Q: The target is nitrogen regulatory protein P-II: MQGYKLIAAIVPKGAAGRVMDAAREAGAEGGTILMARGTGVHEARRFFGITISSERELIVILTEQEKREAILDAVVRAGRLDEPARGIAFVLAVEEVTGIVHREEG

The starting binder is an antibody Fv: VH: EVKLEESGGGLVQPGGSMKLSCAASGFLEDLLFLDWVRQSPEKGLEWVAEIILGEDSSAIHYAESVKGRFTVSRDDSKSSVYLQMNSLRAEDTGIYYCSGDAYDYWGQGTLVTVSA VL: QVVLTQSPGIMSASPGEKVTITCSASSSVSYMYWFQQKPGTSPKLWIYSTSKLISGVPARFRGSGSGTSYSLTISRMEAEDAATYYCQQANNGLNTFGGGTKLEIK

Predicted complex (target, then binder):
Amino acid sequence: MQGYKLIAAIVPKGAAGRVMDAAREAGAEGGTILMARGTGVHEARRFFGITISSERELIVILTEQEKREAILDAVVRAGRLDEPARGIAFVLAVEEVTGIVHREEG
Amino acid sequence: EVKLEESGGGLVQPGGSMKLSCAASGFLEDLLFLDWVRQSPEKGLEWVAEIILGEDSSAIHYAESVKGRFTVSRDDSKSSVYLQMNSLRAEDTGIYYCSGDAYDYWGQGTLVTVSA
Amino acid sequence: QVVLTQSPGIMSASPGEKVTITCSASSSVSYMYWFQQKPGTSPKLWIYSTSKLISGVPARFRGSGSGTSYSLTISRMEAEDAATYYCQQANNGLNTFGGGTKLEIK
């Protein structure tokens, strides 16, 4: 039984390529990088406990459940996301997905 | 595999200047983070500065104790990061390491002695 | 800034003894890194994300803790474990290390 997870990581500007490289080495088959910045107008406003007031990059990676732990660990390590205020990573369950191209079994 | 080598340390008088180099034996583009960490018998390990080596940009942060006196720069053509140290003080004495990515790679260190 | 206080500063242990090194933070932090350093060599990251061992670190090492209290434990001391251990964290981009614990073999 295969489930899919969406790994999301908010990283510093310029970091997404290298973090995505680490994710691929850990088994990610691809991901999408989006430009992001904070939309809050006051310093007291935060997104998940971090300030998104400067340019950031959002990485989203769709992955099979069995690869999730390794990919998330690689993303957190490469982005140094344990360190507060550097970024955040989180995982969402995927209820339904279409358009996945299954690799032919050899 | 990235290998790091620090150089440029030596003896300097208080108020003097010195420039350290961290040469990456691979490509600097294979690193995302590079940190300068120093070590002395009195203070142990002390973080000095970081540079985030973005593809088209760099973000640089400094420890409060060195802000305004130290400057980090990069030269991609030489696969090197530099630490320019000005207005040196006795408390800046120590072994200076560069460390790559999430502390995955470390150089051997270069000794800086600030003494009259 | 967060001050990390390690205890003890110096200790000795016989082969086979359990060793516990503590790291106390002046305010709450969400993680701890631990470094090992042997004389004449550079520091090595040993434990990251509080409890995760770097590849190649023996399973006898354990990291634990939360909030302001963190520890590194060696279940059975071995001669090769003699080294100085440092805890480290970053808060709001300011990295700080503990003062170190020198662990000697009896």
């Amino acid at each position: 039984m295969q489930g899919y997870k969406l790994i999301a990581a908010i990283v510093p500007k310029g970091a997404a390529g290298r973090v995505m490289d680490a994710a691929r080495e850990a088994g990610a088959e691809g991901g999408t990088i989006l430009m992001a910045r904070g939309t809050g107008v006051h310093e007291a406003r935060r997104f998940f406990g971090i300030t998104i007031s400067s340019e950031r990059e959002l990485i989203v990676i769709l992955t099979e459940q069995e690869k999730r732990e390794a990919i998330l660990d690689a993303v957190v390590r490469a982005g140094r996301l344990d360190e507060p205020a550097r970024g955040i990573a989180f995982v969402l369950a995927v209820e339904e997905v279409t358009g996945i191209v299954h690799r032919e079994e050899g | 595999e990235v290998k790091l080598e620090e150089s440029g340390g030596g003896l300097v008088q208080p108020g003097g200047s010195m420039k350290l180099s961290c040469a990456a034996s691979g490509f600097l583009e294979d690193l995302l983070f590079l940190d300068w960490v120093r070590q002395s018998p009195e203070k142990g390990l002390e973080w000095v500065a970081e540079i985030i080596l973005g593809e088209d940009s760099s973000a640089i942060h400094y420890a409060e104790s060195v802000k305004g006196r130290f400057t980090v720069s990069r030269d991609d053509s030489k696969s090197s990061v530099y630490l320019q140290m000005n207005s040196l003080r006795a408390e800046d004495t120590g072994i200076y390491y560069c460390s790559g990515d999430a502390y995955d790679y470390w150089g051997q260190g270069t000794l800086v002695t600030v003494s009259a | 800034q967060v001050v990390l206080t390690q205890s003890p500063g110096i200790m000795s242990a016989s082969p086979g003894e359990k060793v516990t090194i503590t790291c106390s933070a002046s305010s709450s932090v969400s993680y701890m890194y631990w470094f090992q350093q042997k004389p004449g060599t550079s520091p090595k990251l040993w434990i990251y994300s509080t409890s995760k061992l770097i590849s190649g670190v023996p399973a006898r090492f354990r990291g634990s803790g939360s909030g302001t209290s963190y520890s590194l434990t060696i279940s059975r001391m071995e001669a090769e474990d003699a080294a100085t251990y440092y805890c480290q964290q970053a808060n709001n981009g300011l990295n700080t290390f503990g003062g170190g614990t020198k662990l000697e073999i009896k």

Where do they meet?

A: The site spans target P12 to V19 and D73 to R86, mostly helix and loop. Structures and binding effects here are model predictions, and experiments might disagree. Numbering is sequential along each chain, with HC and LC marking the binder's heavy and light chains.

HC L32 rests against target A15 and R18, and HC F33 against target G79, R80 and R86. Salt bridges join HC D35 to target R80, HC E50 to target R80 and R86, and HC D104 to target R77. The light chain covers target D73, R77 and D82 to P84.

Q: How would binding shift if the binder took on HC L32M + LC A90F?

A: It would likely weaken sharply. HC L32 originally fits against target A15 and R18, and LC A90 against target E83. With a flexible methionine and a much larger phenylalanine, no reliable binding arrangement emerges, so neither swap can be singled out. The start remains the reference.

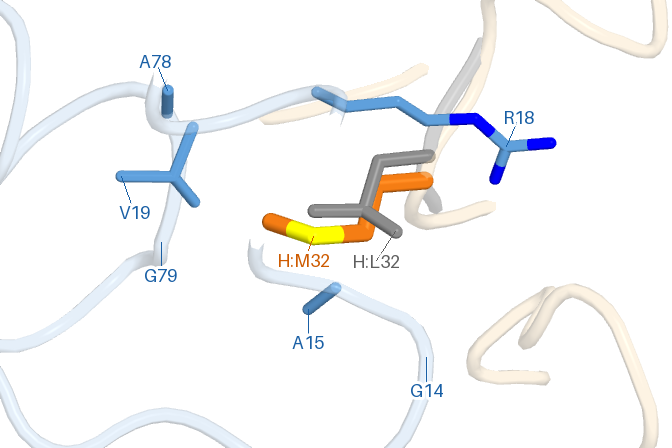
HC L32M near target A15 and R18, with the old side chain gray, the new one orange and target residues blue. These views use one predicted model apiece and draw its polar contacts as dashes; a bond that most other predictions lack is treated as absent in the text.

Q: Would HC F33S + HC A102P bind more weakly than the reference, or more strongly?

A: Far more weakly, by prediction. Serine removes the ring lying on target G79, R80 and R86, while proline constrains the loop that meets target R77 and R80. Either could be costly, but the complex is too uncertain to show new contacts. Neither is kept.

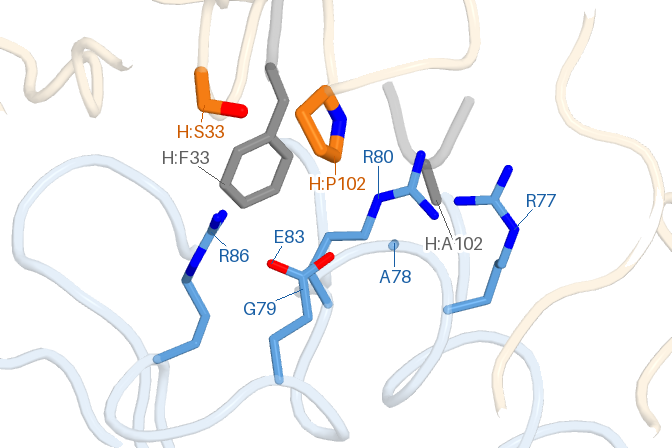
HC F33S + HC A102P near target R77, G79, R80 and R86.

Q: Is HC D30S + HC A102S a gain, a loss or neutral for binding?

A: A predicted gain, and this design becomes the reference. HC A102 leans on target R77 and R80, whereas serine hydrogen-bonds to the backbone of target R77. HC position 30 only grazes target R18 in either form. HC Y103 loses its hydrogen bond to target R80, and LC Y33 its contact with target D82. A small hydroxyl finding a backbone partner plausibly outweighs this, though the paired swaps leave the credit open.

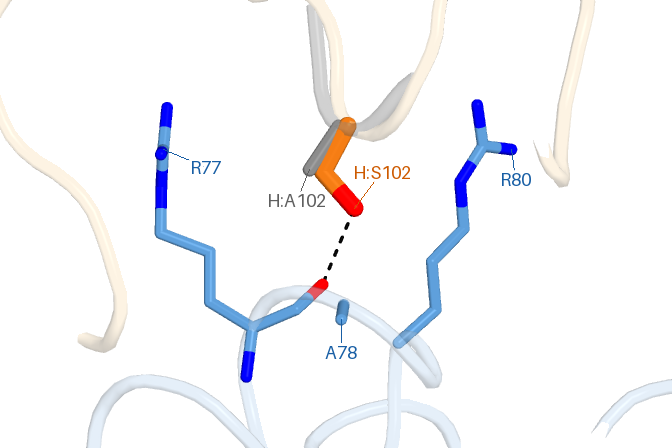
HC A102S near target R77, A78 and R80.

Q: How's binding affected by HC E50Q + LC S49P?

A: Negatively, in the model, so the reference stands. Glutamine removes a negative charge close to target E83 and hydrogen-bonds to target E83 and R86, but gives up the salt bridges to target R80 and R86. Proline loses the hydrogen bond from LC S49 to target D82 and only skims target D73. The binder also shifts, bringing HC I52 onto target P12 and taking HC F33 off target R86. The new contacts apparently fail to repay the old ones.

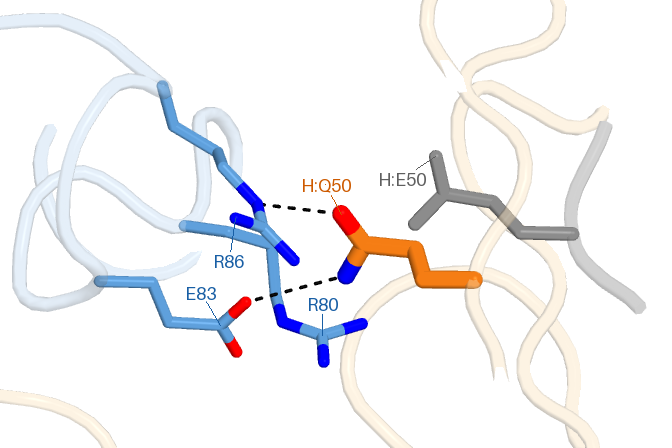
HC E50Q near target R80, E83 and R86.

Q: Does the HC E29S design still hold onto the target as well as before?

A: Yes, it is predicted to hold about as well. The backbone hydrogen bond from HC E29 to target R18 disappears, and serine finds no lasting partner. Meanwhile LC S30 gains a hydrogen bond to the backbone of target D82, which may compensate. The swap is not carried forward.

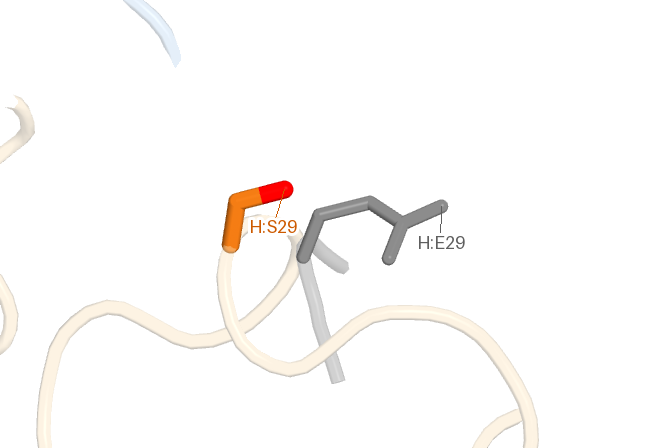
HC E29S, with no target residue close enough to be drawn.

Q: How would binding shift with HC S102L?

A: It would probably fall a long way. Leucine lacks the hydroxyl that lets serine bond to the backbone of target R77, and the design has no dependable docked position. Since alanine and serine both fit here, the likely problem is bulk. Serine stays.

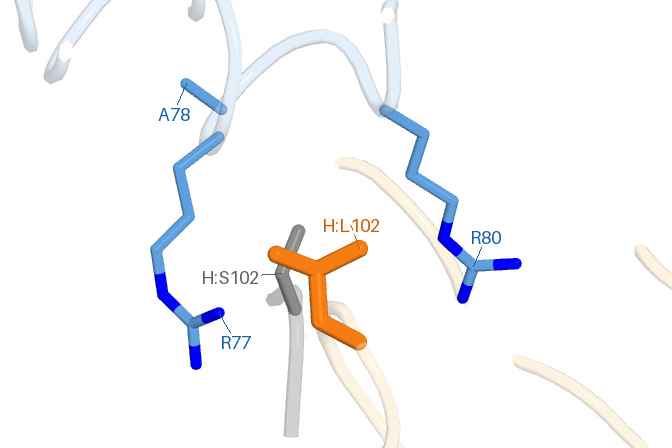
HC S102L near target R77, A78 and R80.

Q: Would HC F33Y + LC G93F be a weaker binder than the reference, or a stronger one?

A: Much weaker, according to the prediction, so both are dropped. Tyrosine still lies on target G79 and R80 and adds a hydrogen bond to the G79 backbone, but leaves target R86. LC F93 reaches target A85 and R86, where glycine has no stable contact. Elsewhere the light chain gains contacts with target D82 and P84, while LC Y31 loses target E83. These contacts don't explain so large a loss.

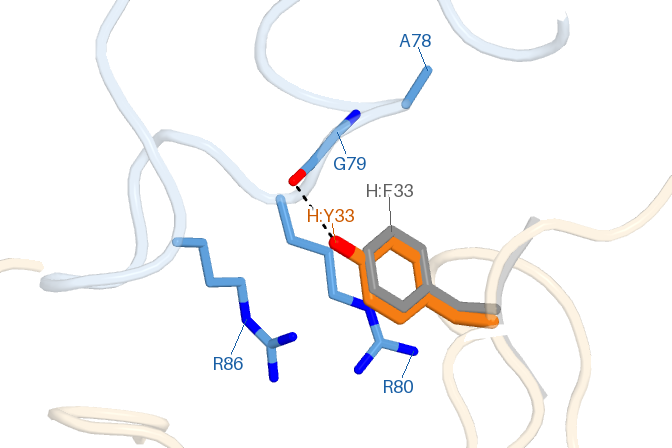
HC F33Y near target G79, R80 and R86.

Q: Would you label HC E55D a gain, a loss or neutral?

A: Neutral, as computed. Glutamate just brushes target G14, and the shorter aspartate brushes target G14 and R18. Keeping the charge at such a loose contact seems to change little. The reference keeps glutamate.

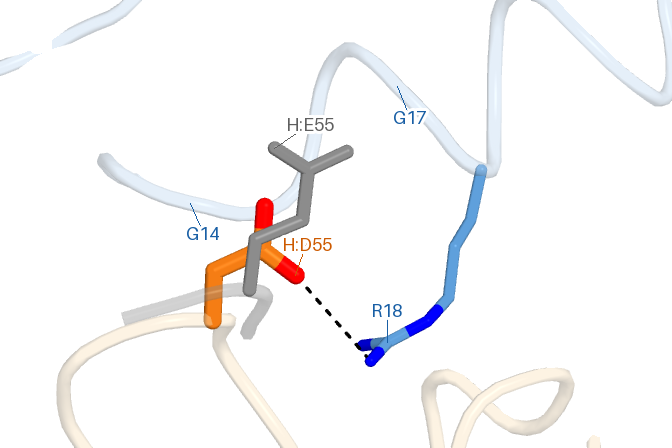
HC E55D near target G14, G17 and R18.

Q: How's binding affected by HC F33L + LC L94Q?

A: Very negatively, the model predicts, and neither swap stays. Leucine is hydrophobic but lacks the flat face that HC F33 offers target G79, R80 and R86. LC L94 has no persistent target contact to lose. That casts suspicion on the missing ring, although no trustworthy complex emerges and the light-chain swap could act indirectly.

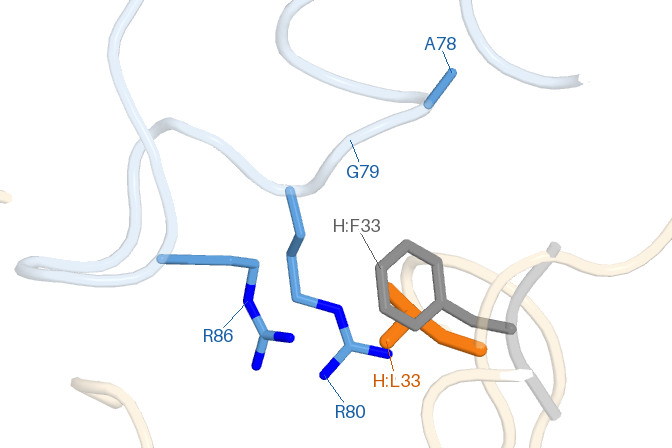
HC F33L near target G79, R80 and R86.

Q: Does the HC G54L design hold on as well as the reference?

A: Yes, and it is predicted to hold even better, making it the new reference. Glycine scarcely reaches target G14, while leucine settles against target G14 and A15. Their small size probably leaves room for a nonpolar side chain to lie close. Next door, HC E55 now contacts target G14 and forms a backbone-to-backbone hydrogen bond with it, and LC Y33 gains a hydrogen bond to target D82.

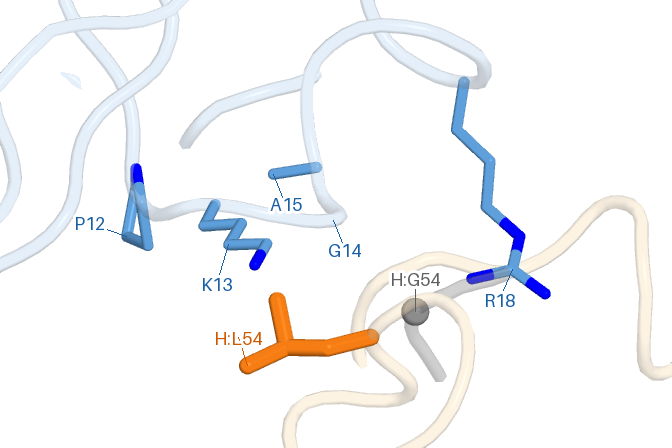
HC G54L near target G14, A15 and R18.

Q: How would binding shift if the binder took on LC Y48L + LC I54L?

A: It is expected to weaken greatly, so the reference is unchanged. LC Y48, a framework residue, hydrogen-bonds to target D73 and lies against target D73 and R77. Leucine, shorter and without a hydroxyl, only grazes target R77 and D82. LC position 54 hardly meets target R77 either way. HC S102 also loses its backbone hydrogen bond to target R77, and HC Y103 its packing on target R80, suggesting that the tyrosine helps seat the neighbouring loop.

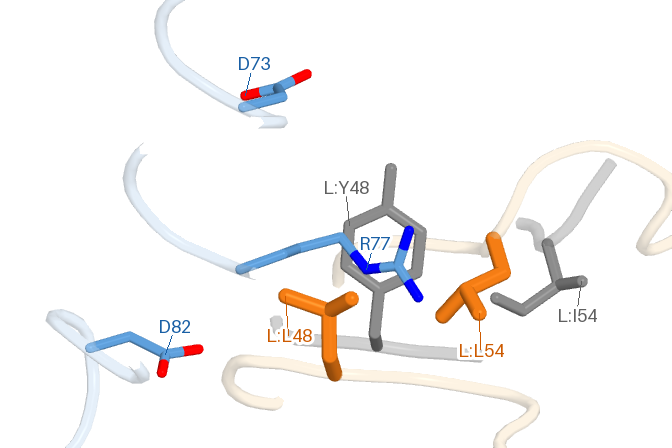
LC Y48L + LC I54L near target D73, R77 and D82.

Q: Would LC Y31R + LC Y48L bind more weakly or more strongly?

A: More weakly, by prediction, and neither is kept. LC Y31 rests on target D82 and E83; arginine retains D82 and bonds to its backbone, but loses E83. LC L48 packs against target R77 but leaves target D73. The same HC S102 and HC Y103 contacts vanish again, which points to the shared LC Y48L without isolating it.

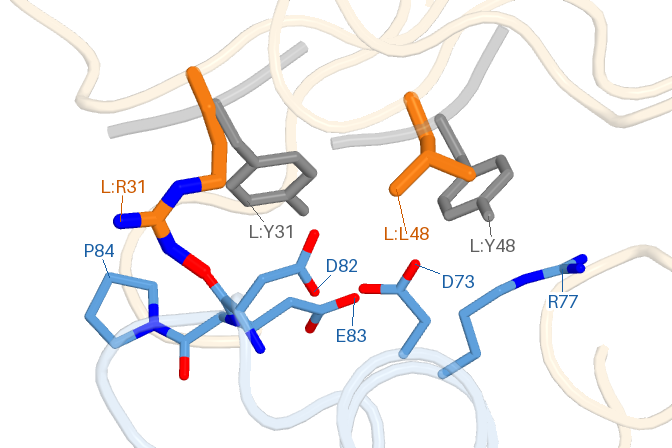
LC Y31R + LC Y48L near target D73, R77, D82 and E83.

Q: Gain, loss or neutral for HC D101G + LC Y31G?

A: A computed gain, and this design is now the reference. HC position 101 keeps its hydrogen bond to target R80, since that uses the binder's backbone. LC G31 gives up the tyrosine's contacts with target D82 and E83. LC Y33 moves from target D82 to pack and hydrogen-bond with target E83, and LC N92 gains a hydrogen bond to target R86. Trimming side chains may let neighbours settle better, though either swap could be responsible.

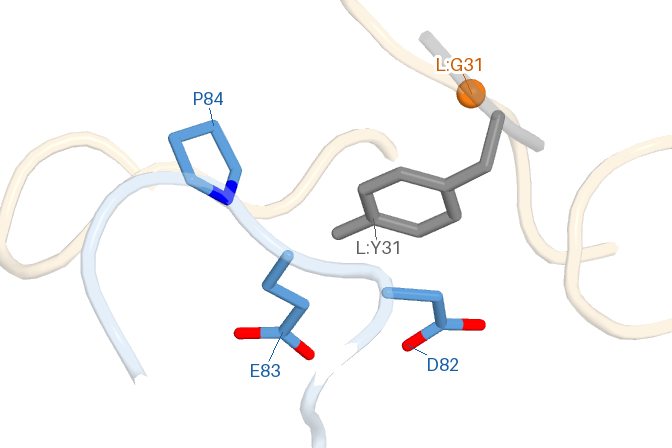
LC Y31G near target D82, E83 and P84.

Q: How's binding affected by HC L54Q + LC N91S?

A: Negatively, in the prediction, so the reference holds. Glutamine stays on target G14 and bonds to the backbone of target K13, but loses leucine's contact with target A15. LC N91 sits against target P84, which serine barely reaches. HC S102 also loses its hydrogen bonds with target R77, though HC Y103 gains one to target R80. The new polar contacts seem a poor trade.

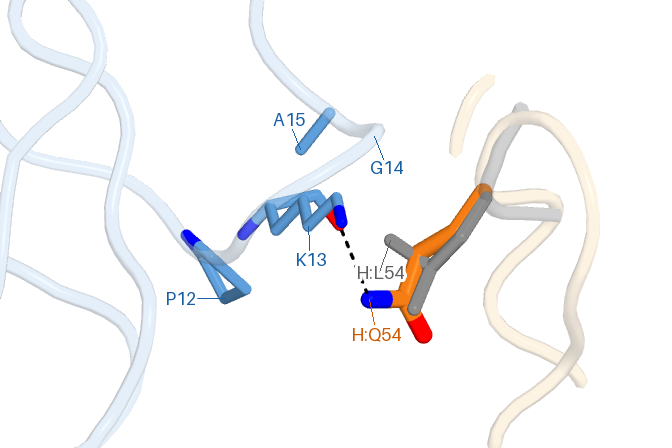
HC L54Q near target K13, G14 and A15.

Q: Does HC L54I + LC K52I still hold on as well as before?

A: No, it is predicted to hold less well, and is set aside. Isoleucine, branching nearer the backbone, touches target G14 but misses target A15. LC K52 only skims target D73 in the reference, and its replacement has neither the charge nor a steady contact. HC S102 loses its bond to the backbone of target R77, and LC Y48 its packing on target D73. Shape may matter at HC position 54, but both swaps could contribute.

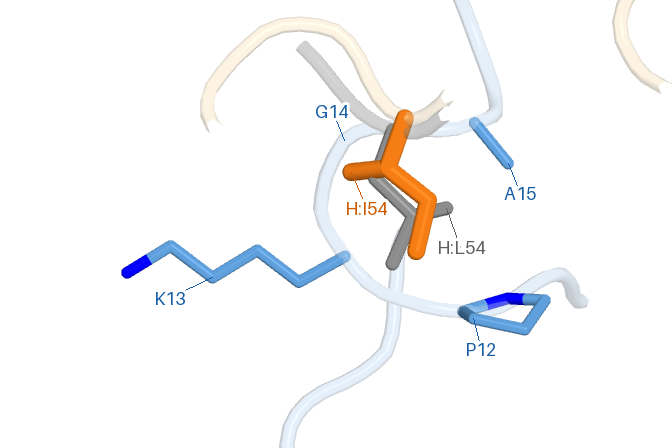
HC L54I near target K13, G14 and A15.

Q: Which design comes out best overall?

A: The one carrying HC D30S + HC G54L + HC D101G + HC A102S + LC Y31G, predicted to bind far better than the start, with a confidently modelled interface: VH: EVKLEESGGGLVQPGGSMKLSCAASGFLESLLFLDWVRQSPEKGLEWVAEIILLEDSSAIHYAESVKGRFTVSRDDSKSSVYLQMNSLRAEDTGIYYCSGGSYDYWGQGTLVTVSA VL: QVVLTQSPGIMSASPGEKVTITCSASSSVSGMYWFQQKPGTSPKLWIYSTSKLISGVPARFRGSGSGTSYSLTISRMEAEDAATYYCQQANNGLNTFGGGTKLEIK

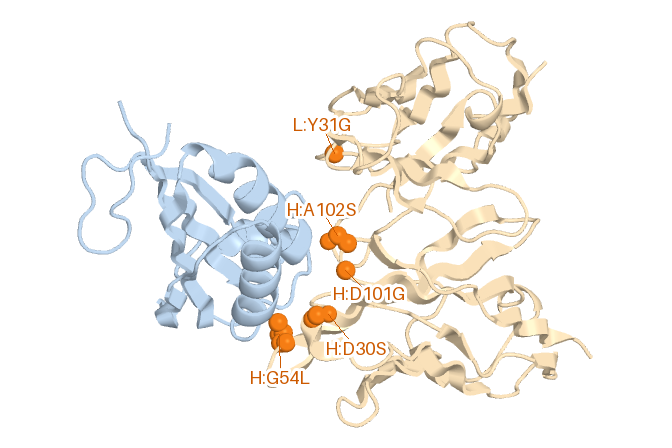
The whole final complex, with the target pale blue, the binder pale orange and side chains that differ from the start as orange spheres.

Q: What does this target want from a binder?

A: The predictions favor acidic side chains facing its arginines: HC D35 and HC E50 around target R80 and R86, and HC D104 at target R77. They favor phenylalanine at HC 33 and tyrosine at LC 48, although the evidence for these rings and for HC E50 comes from paired swaps, and the other two acids are never varied.

They also favor a small residue such as serine at HC 102 beside the backbone of target R77, and leucine at HC 54 over target G14 and A15. Heavy-chain backbone groups hold target R18, while LC S49, LC Y33 and LC N92 offer hydrogen bonds to target D82, E83 and R86 respectively. Glycines at HC 101 and LC 31 do well together.

The predictions argue against bulk at HC 102, replacing either ring, and trading salt bridges or close packing for extra hydrogen bonds.